# Mutating a minibinder against the RCK domain of YjbQ

The target was the RCK C-terminal domain of YjbQ, a putative Na(+)/H(+) antiporter from Bacillus subtilis.

Target sequence: PGVMKLLTNQESSLYQINMENSKYDGVILREFPLTGDVIFVRIFRGVDSIVPHGDTRLKLGDRLIVTGSRGYVTDLKKTLEG

Starting 69-residue minibinder: METLPKKEAYEIGLMFIKYAEKETGKKYDAYYKALNNAFKSAKSDEEMMEKVSKLVTSLAKEAGVFQFQ

Predicted starting complex, target first:
């Protein structure tokens, strides 16, 4: 019980993902098949940055800042970084 | 471990709160206070990143302004 509480507390953070998988170029965030507690917090796109919302499209070359647990984010990184 | 400097994590949280206020028309003053307290109390870049993660998740759920339907 205490060990599980510690692991849960330590798993959520901000992570960076580089969007390099062309399969997902142009995919709308609301329609992306996410599971669990992963939220796209910021997208750096060239010299600009935005706070994404459900209508925001992913684009090749985006640097994504997400919040979530390490396990969920690791799976998402594998998917989006290709 | 990928880390962001504490100040950058702060700015990410700040911009998210501002965006949530813009989209909802509501004030989230308690979140600004929590963000500022997190910045003052965090002992490392990693701790700040964790605090901002929790804050953003909580606000996103409350405000309903992003990628989940």
């Amino acid at each position: 019980p205490g060990v599980m509480k510690l692991l849960t507390n330590q798993e959520s953070s901000l992570y960076q993902i580089n969007m390099e998988n062309s399969k997902y170029d142009g995919v709308i965030l609301r329609e992306f098949p996410l599971t669990g507690d992963v939220i796209f917090v910021r997208i750096f796109r060239g010299v600009d940055s935005i706070v994404p919302h459900g209508d925001t499209r992913l684009k090749l070359g985006d640097r994504l800042i997400v919040t979530g647990s390490r396990g969920y984010v690791t799976d998402l990184k594998k998917t989006l970084e290709g | 471990m990928e880390t962001l400097p504490k100040k950058e994590a702060y700015e990410i949280g700040l911009m998210f709160i501002k965006y949530a206020e813009k989209e909802t028309g509501k004030k989230y003053d308690a979140y600004y206070k929590a963000l500022n307290n997190a910045f003052k109390s965090a002992k490392s870049d990693e701790e700040m990143m964790e605090k901002v993660s929790k804050l953003v998740t909580s606000l996103a759920k409350e405000a309903g302004v992003f990628q989940f339907q």

Every structure and outcome here was computed, not measured in an assay.

The site lay across target strands bearing hydrophobic Leu14, Ile39, Val41 and Ile65, along with charged Arg42, and extended into adjoining loops. The binder met it mainly with helices 1 and 3 and its C-terminal tail. Each variant was made from the best design so far, called the parent, and all mutations were in the binder.

## 1. Met15Phe and Ser53Phe

Met15Phe with Ser53Phe greatly weakened predicted affinity. In the parent, Met15 of helix 1 lay against target Arg42, while Ser53 of helix 3 hydrogen-bonded to target Thr67 and the Ser13 backbone. The variant could not be placed reliably. Crowding by either ring, or loss of the serine hydroxyl, may have been responsible.

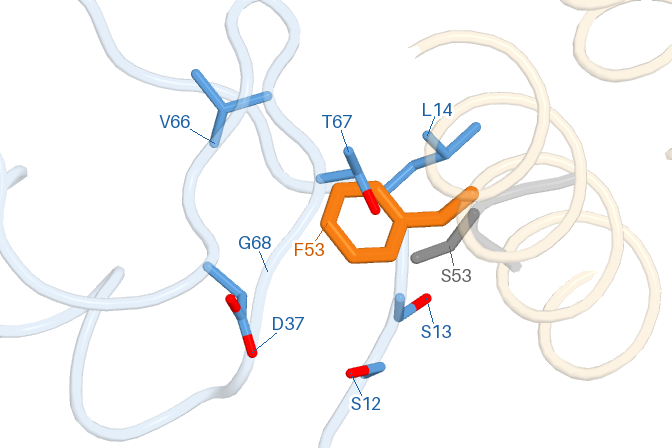
Ser53Phe laid onto the parent's pose, with the old side chain gray, the new one orange, and target residues including Ser13 and Thr67 blue. The close-ups each come from a single predicted structure, whose polar contacts are dashed; some don't hold up in repeat predictions, and the text doesn't count them.

## 2. Ile12Met and Gln67Ser

The sequence containing Ile12Met and Gln67Ser was predicted to bind more loosely. In helix 1, methionine kept isoleucine's contacts with target Val41 and Ile65 and added Arg42 and Phe44. In the tail, the shorter serine lost glutamine's packing and backbone hydrogen bond with target Phe40. Binder Val56 and Phe66 also lost contacts, and neither mutation could be blamed alone.

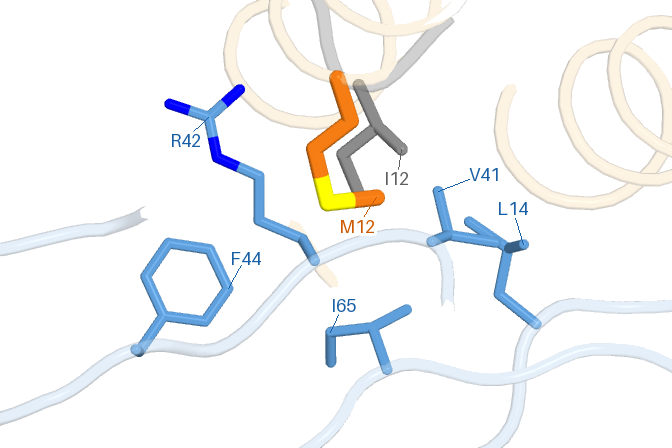
Ile12Met with target Val41, Arg42, Phe44 and Ile65.

## 3. Phe16Leu

With Phe16Leu, the binder's engagement was expected to be impaired. The ring in helix 1 had spanned target Val41 and Val51, whereas leucine reached only Val41, from which binder Val56 also withdrew. New contacts between binder Phe68 and target His53 and Gly54 apparently did not make up for the smaller hydrophobic cover.

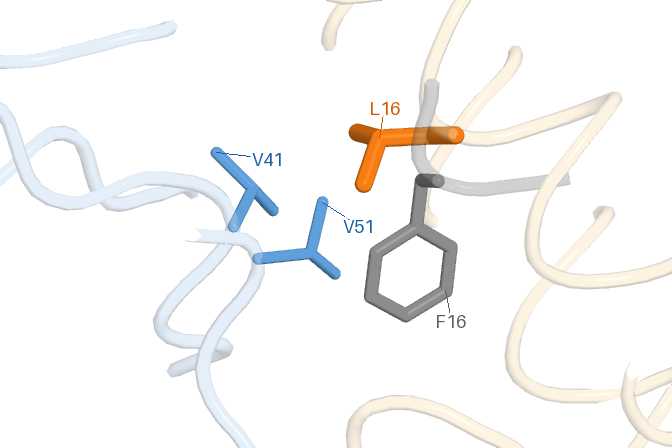
Phe16Leu beside target Val41 and Val51.

## 4. Leu4Phe

The predicted effect of Leu4Phe, judged against the parent, was neutral. Leucine in the N-terminal loop had only grazed target Leu14 and Gln16, while phenylalanine settled against Leu14 and Ile65. The extra hydrophobic contact brought no evident benefit, and the mutation was not kept.

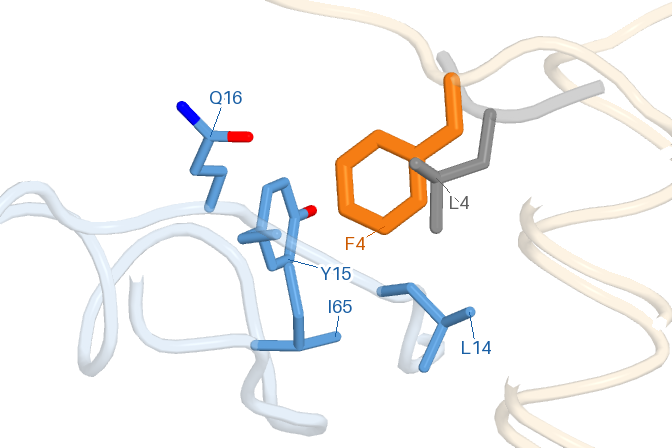
Leu4Phe near target Leu14, Gln16 and Ile65.

## 5. Glu50Lys

Glu50Lys left predicted affinity about as it was. Both side chains at this helix 3 position merely brushed the target around Ser12 and Ser13, which probably explains why reversing the charge mattered little. The starting design remained the parent.

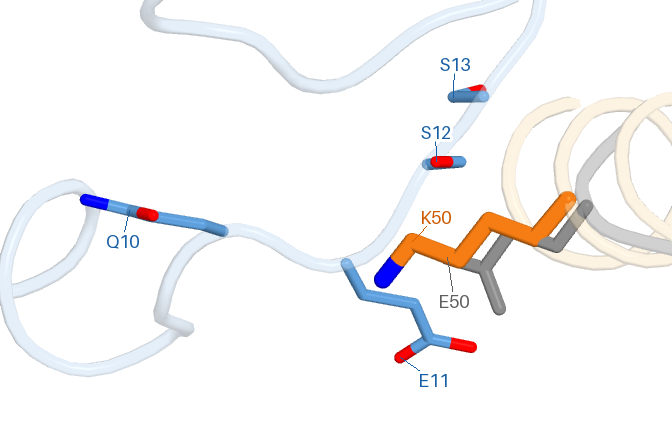
Glu50Lys alongside target Gln10, Glu11, Ser12 and Ser13.

## 6. Ile12Thr

The sequence containing Ile12Thr was predicted to bind more tightly and became the parent. Threonine gave up packing against target Ile65, kept Val41, and both contacted and hydrogen-bonded to Arg42. Its methyl and hydroxyl groups plausibly suited this boundary between nonpolar and charged surface. Binder Met15 also reached target Ile50 and Val51, and the backbone of binder Thr3 hydrogen-bonded to target Gln16.

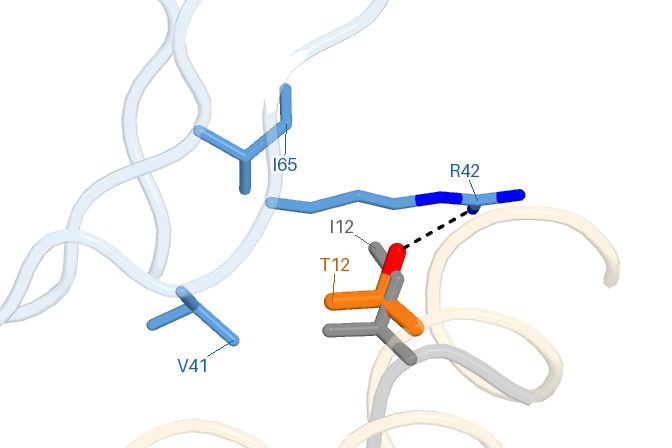
Ile12Thr among target Val41, Arg42 and Ile65.

## 7. Thr12Phe

Once the binder took on Thr12Phe, its modelled engagement was severely impaired. Threonine had fitted against target Val41 and Arg42, but no dependable arrangement emerged with phenylalanine. The ring cannot replace the hydrogen bond to Arg42 and was probably too large for the space.

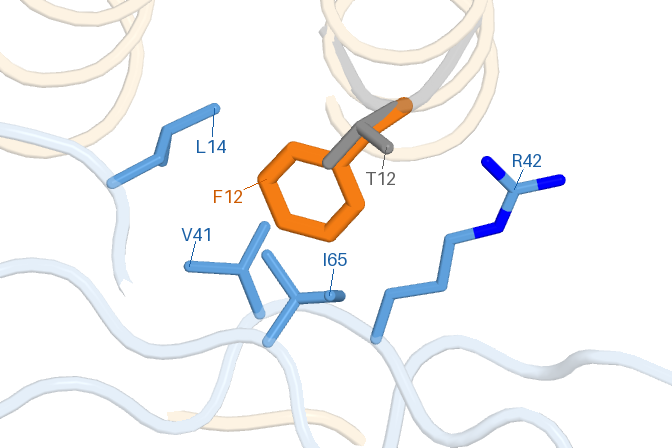
Thr12Phe superimposed on the parent's pose, with target Leu14, Val41, Arg42 and Ile65.

## 8. Tyr19Arg and Val56Arg

The effect of Tyr19Arg with Val56Arg was a large reduction in predicted binding. Tyr19 in helix 1 had covered target Val51, and Val56 in helix 3 had met target Val41. The variant's position on the target was uncertain. Long, charged side chains likely suited these nonpolar spots poorly, though their separate effects were unknown.

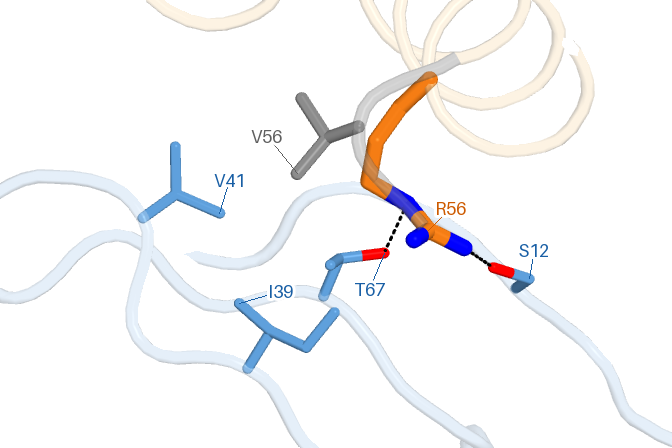
Val56Arg with target Ser12, Ile39, Val41 and Thr67.

## 9. Ala60Ser

Ala60Ser made little difference to predicted affinity and was not retained. Alanine and serine in helix 3 both only skimmed target Ile39, so the added hydroxyl seemingly had little to gain or disturb.

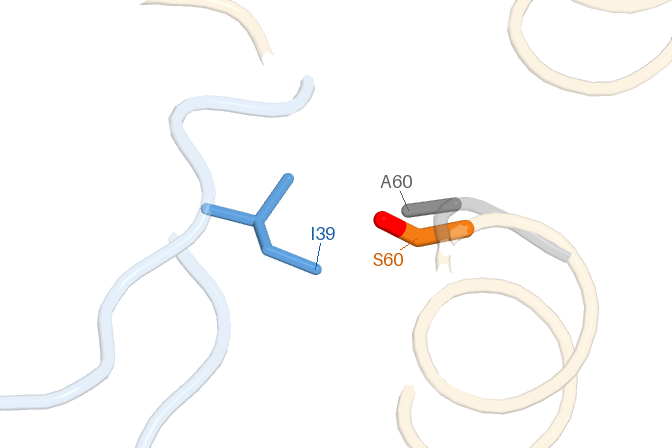
Ala60Ser next to target Ile39.

## 10. Met15Ser and Phe68Tyr

The sequence containing Met15Ser and Phe68Tyr was computed to bind more loosely. Ser15 hydrogen-bonded to target Arg42 but surrendered methionine's packing across Arg42, Ile50 and Val51. The hydrogen bonds from binder Thr3 and Thr12 disappeared too. In the tail, Tyr68 kept target Leu29 and Phe40, traded His53 and Gly54 for Arg30, Leu34 and Ile39, and hydrogen-bonded to the backbone of Val38, Ile39 and Phe40. This variant alone could not apportion the loss.

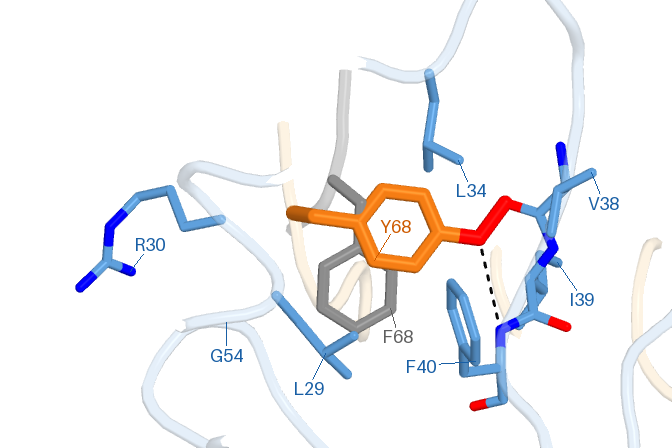
Phe68Tyr among target Leu29, Leu34, Val38, Ile39 and Phe40.

## 11. Phe68Tyr

With Phe68Tyr alone, engagement was expected to be preserved, and the parent stayed. The ring left target Leu29, Phe40, His53 and Gly54 for Leu34 and Val38, hydrogen-bonding to the Val38 backbone. This tolerance pointed to Met15Ser as the likely liability in variant 10, presumably through lost hydrophobic packing.

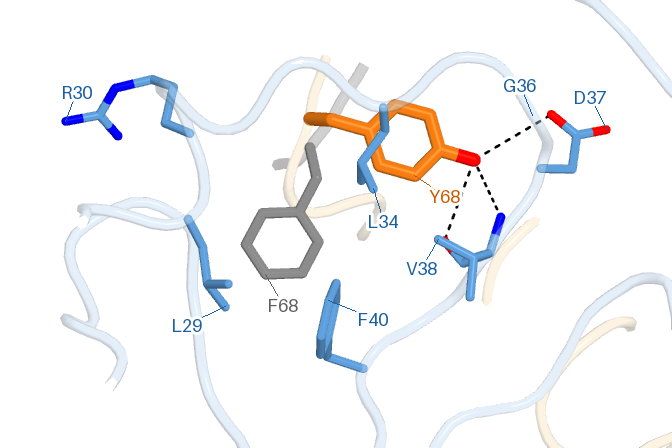
Phe68Tyr with target Leu29, Leu34, Val38 and Phe40.

## 12. Ala60Val

Judged against the parent, Ala60Val was neutral for predicted binding. The larger valine rested against target Ile39, which alanine had scarcely reached. As in variant 4, closer hydrophobic contact was not enough, and the mutation was set aside.

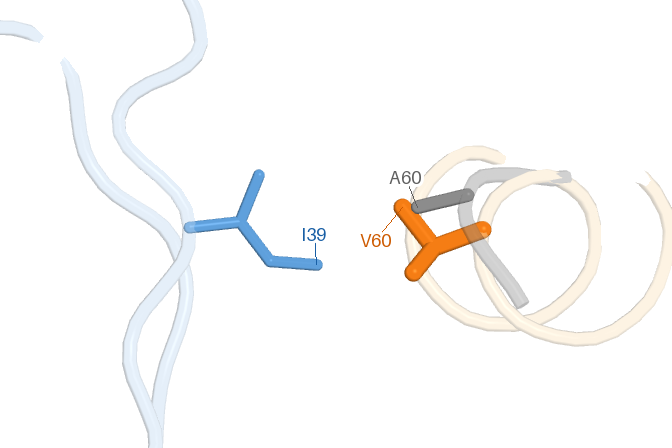
Ala60Val beside target Ile39.

## 13. Leu4Ile and Tyr32Lys

Leu4Ile with Tyr32Lys improved predicted affinity, and both were carried forward. In this parent, Leu4 lay against target Leu14, Gln16 and Ile65. Isoleucine kept the two hydrophobic partners but not Gln16, which also lost its hydrogen bond with binder Thr3. Position 32, in helix 2, had no consistent target contact before or after. The contacts did not explain the gain.

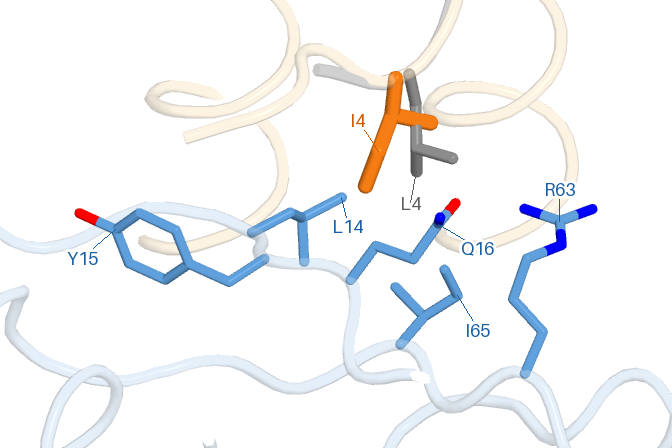
Leu4Ile near target Leu14, Tyr15, Gln16 and Ile65.

## 14. Gln67Trp

The sequence containing Gln67Trp was predicted to bind about as tightly as the parent. Glutamine had hydrogen-bonded to the target backbone at Phe40 and Pro52. Tryptophan instead spread over those residues plus Leu29, His53 and Gly54, while binder Phe68 lost target Arg30. Packing may have roughly compensated for the polar bonds, and the parent was unchanged.

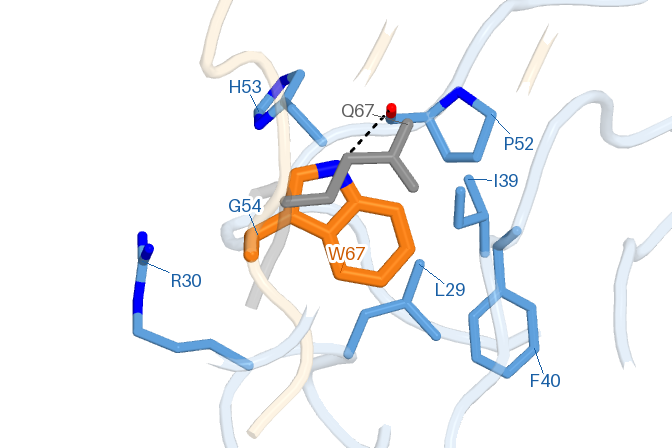
Gln67Trp with target Leu29, Phe40, Pro52, His53 and Gly54.

## 15. Glu50Lys and Phe66Gly

When the binder took on Glu50Lys and Phe66Gly, its modelled engagement was enhanced, making this the new parent. Position 50 still only brushed target Ser12 and Ser13. In the tail, Phe66 had no lasting contact by now, and glycine just grazed target Ile39. Binder Val56 gained packing against Ile39, while binder Glu11 lost a salt bridge to target Arg42 and binder Ser53 lost target Leu14.

Glycine's flexibility may have helped the tail settle. However, Phe66Gly was never tested alone, and the neutral result for Glu50Lys came from an earlier parent.

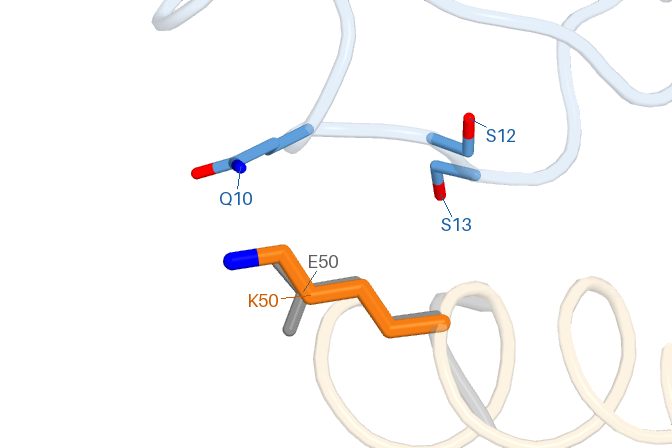
Glu50Lys near target Gln10, Ser12 and Ser13.

## 16. Glu8Tyr

The effect of Glu8Tyr was a reduction in predicted binding. Both side chains in helix 1 leaned on target Phe44, but only glutamate formed a salt bridge with target Arg63. Losing that charge pair was a likely cause, even though binder Glu11 regained its bridge to target Arg42. Binder Gln69 also slipped off target Leu34.

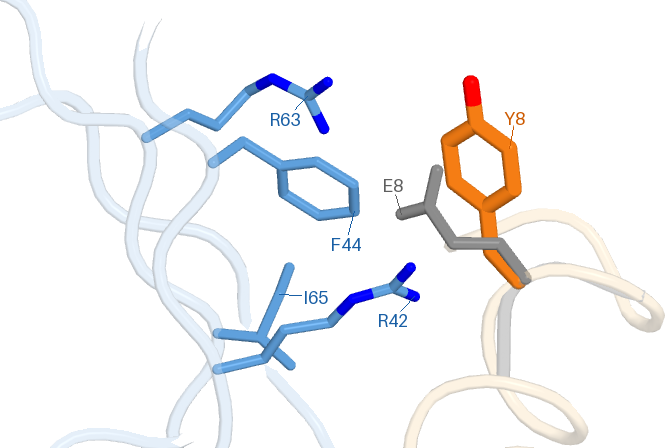
Glu8Tyr with target Arg42, Phe44 and Arg63.

## 17. Glu11Ile and Phe68Ile

Glu11Ile with Phe68Ile weakened predicted affinity. Position 11 in helix 1 hardly met target Arg42 in either form. Ile68 retained target Leu29, Arg30 and Phe40 but missed His53 and Gly54, which the ring had covered. The shorter reach may have mattered, as may the removal of a negative charge near Arg42.

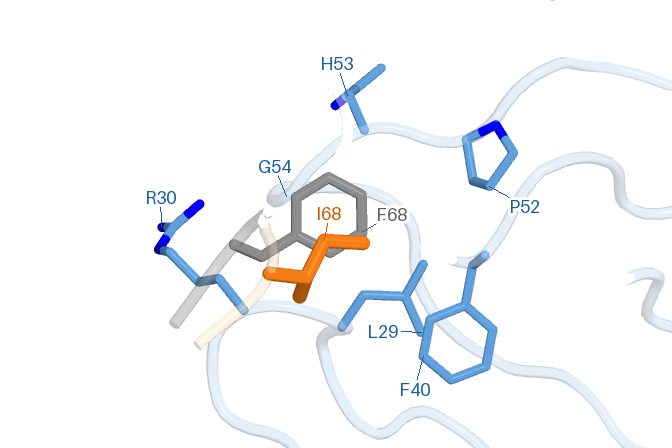
Phe68Ile among target Leu29, Arg30, Phe40, His53 and Gly54.

## The resulting design and the target's preferences

Variant 15 was the best overall, with far better predicted binding than the start. It carried Leu4Ile, Ile12Thr, Tyr32Lys, Glu50Lys and Phe66Gly, and its interface was modelled with confidence.

Final sequence: METIPKKEAYETGLMFIKYAEKETGKKYDAYKKALNNAFKSAKSDEEMMKKVSKLVTSLAKEAGVGQFQ

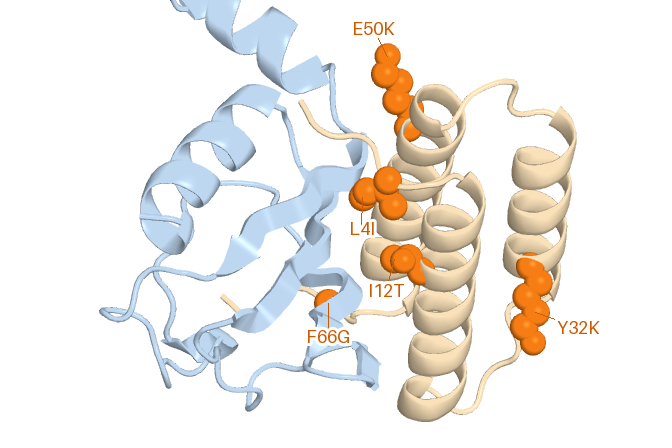
The final complex, with the target pale blue, the binder pale orange and side chains that differ from the start as orange spheres.

The predictions favored a hydrophobic face with well-placed polar partners for the target's arginines. On helix 1, that meant acidic Glu8 facing target Arg63, small hydroxyl-bearing Thr12 at target Val41 and Arg42, long nonpolar Met15 over target Ile50 and Val51, and aromatic Phe16 across target Ile39, Val41 and Val51. Binder Tyr19 added cover on Val51.

Binder Ile4, Met49 and Val52 gathered around target Leu14, binder Ser53 hydrogen-bonded to the target Ser13 backbone, and binder Val56 met target Ile39 and Val41. In the tail, either phenylalanine or tyrosine served at position 68, and positions 60 and 67 tolerated the single mutations tried.

The predictions argued against a ring at binder position 12, a smaller side chain at 16, and loss of the charge at 8. Less certainly, because the mutations came in pairs, they disfavored serine at 15, phenylalanine at 15 or 53, arginine at 19 or 56, and isoleucine at 11 or 68.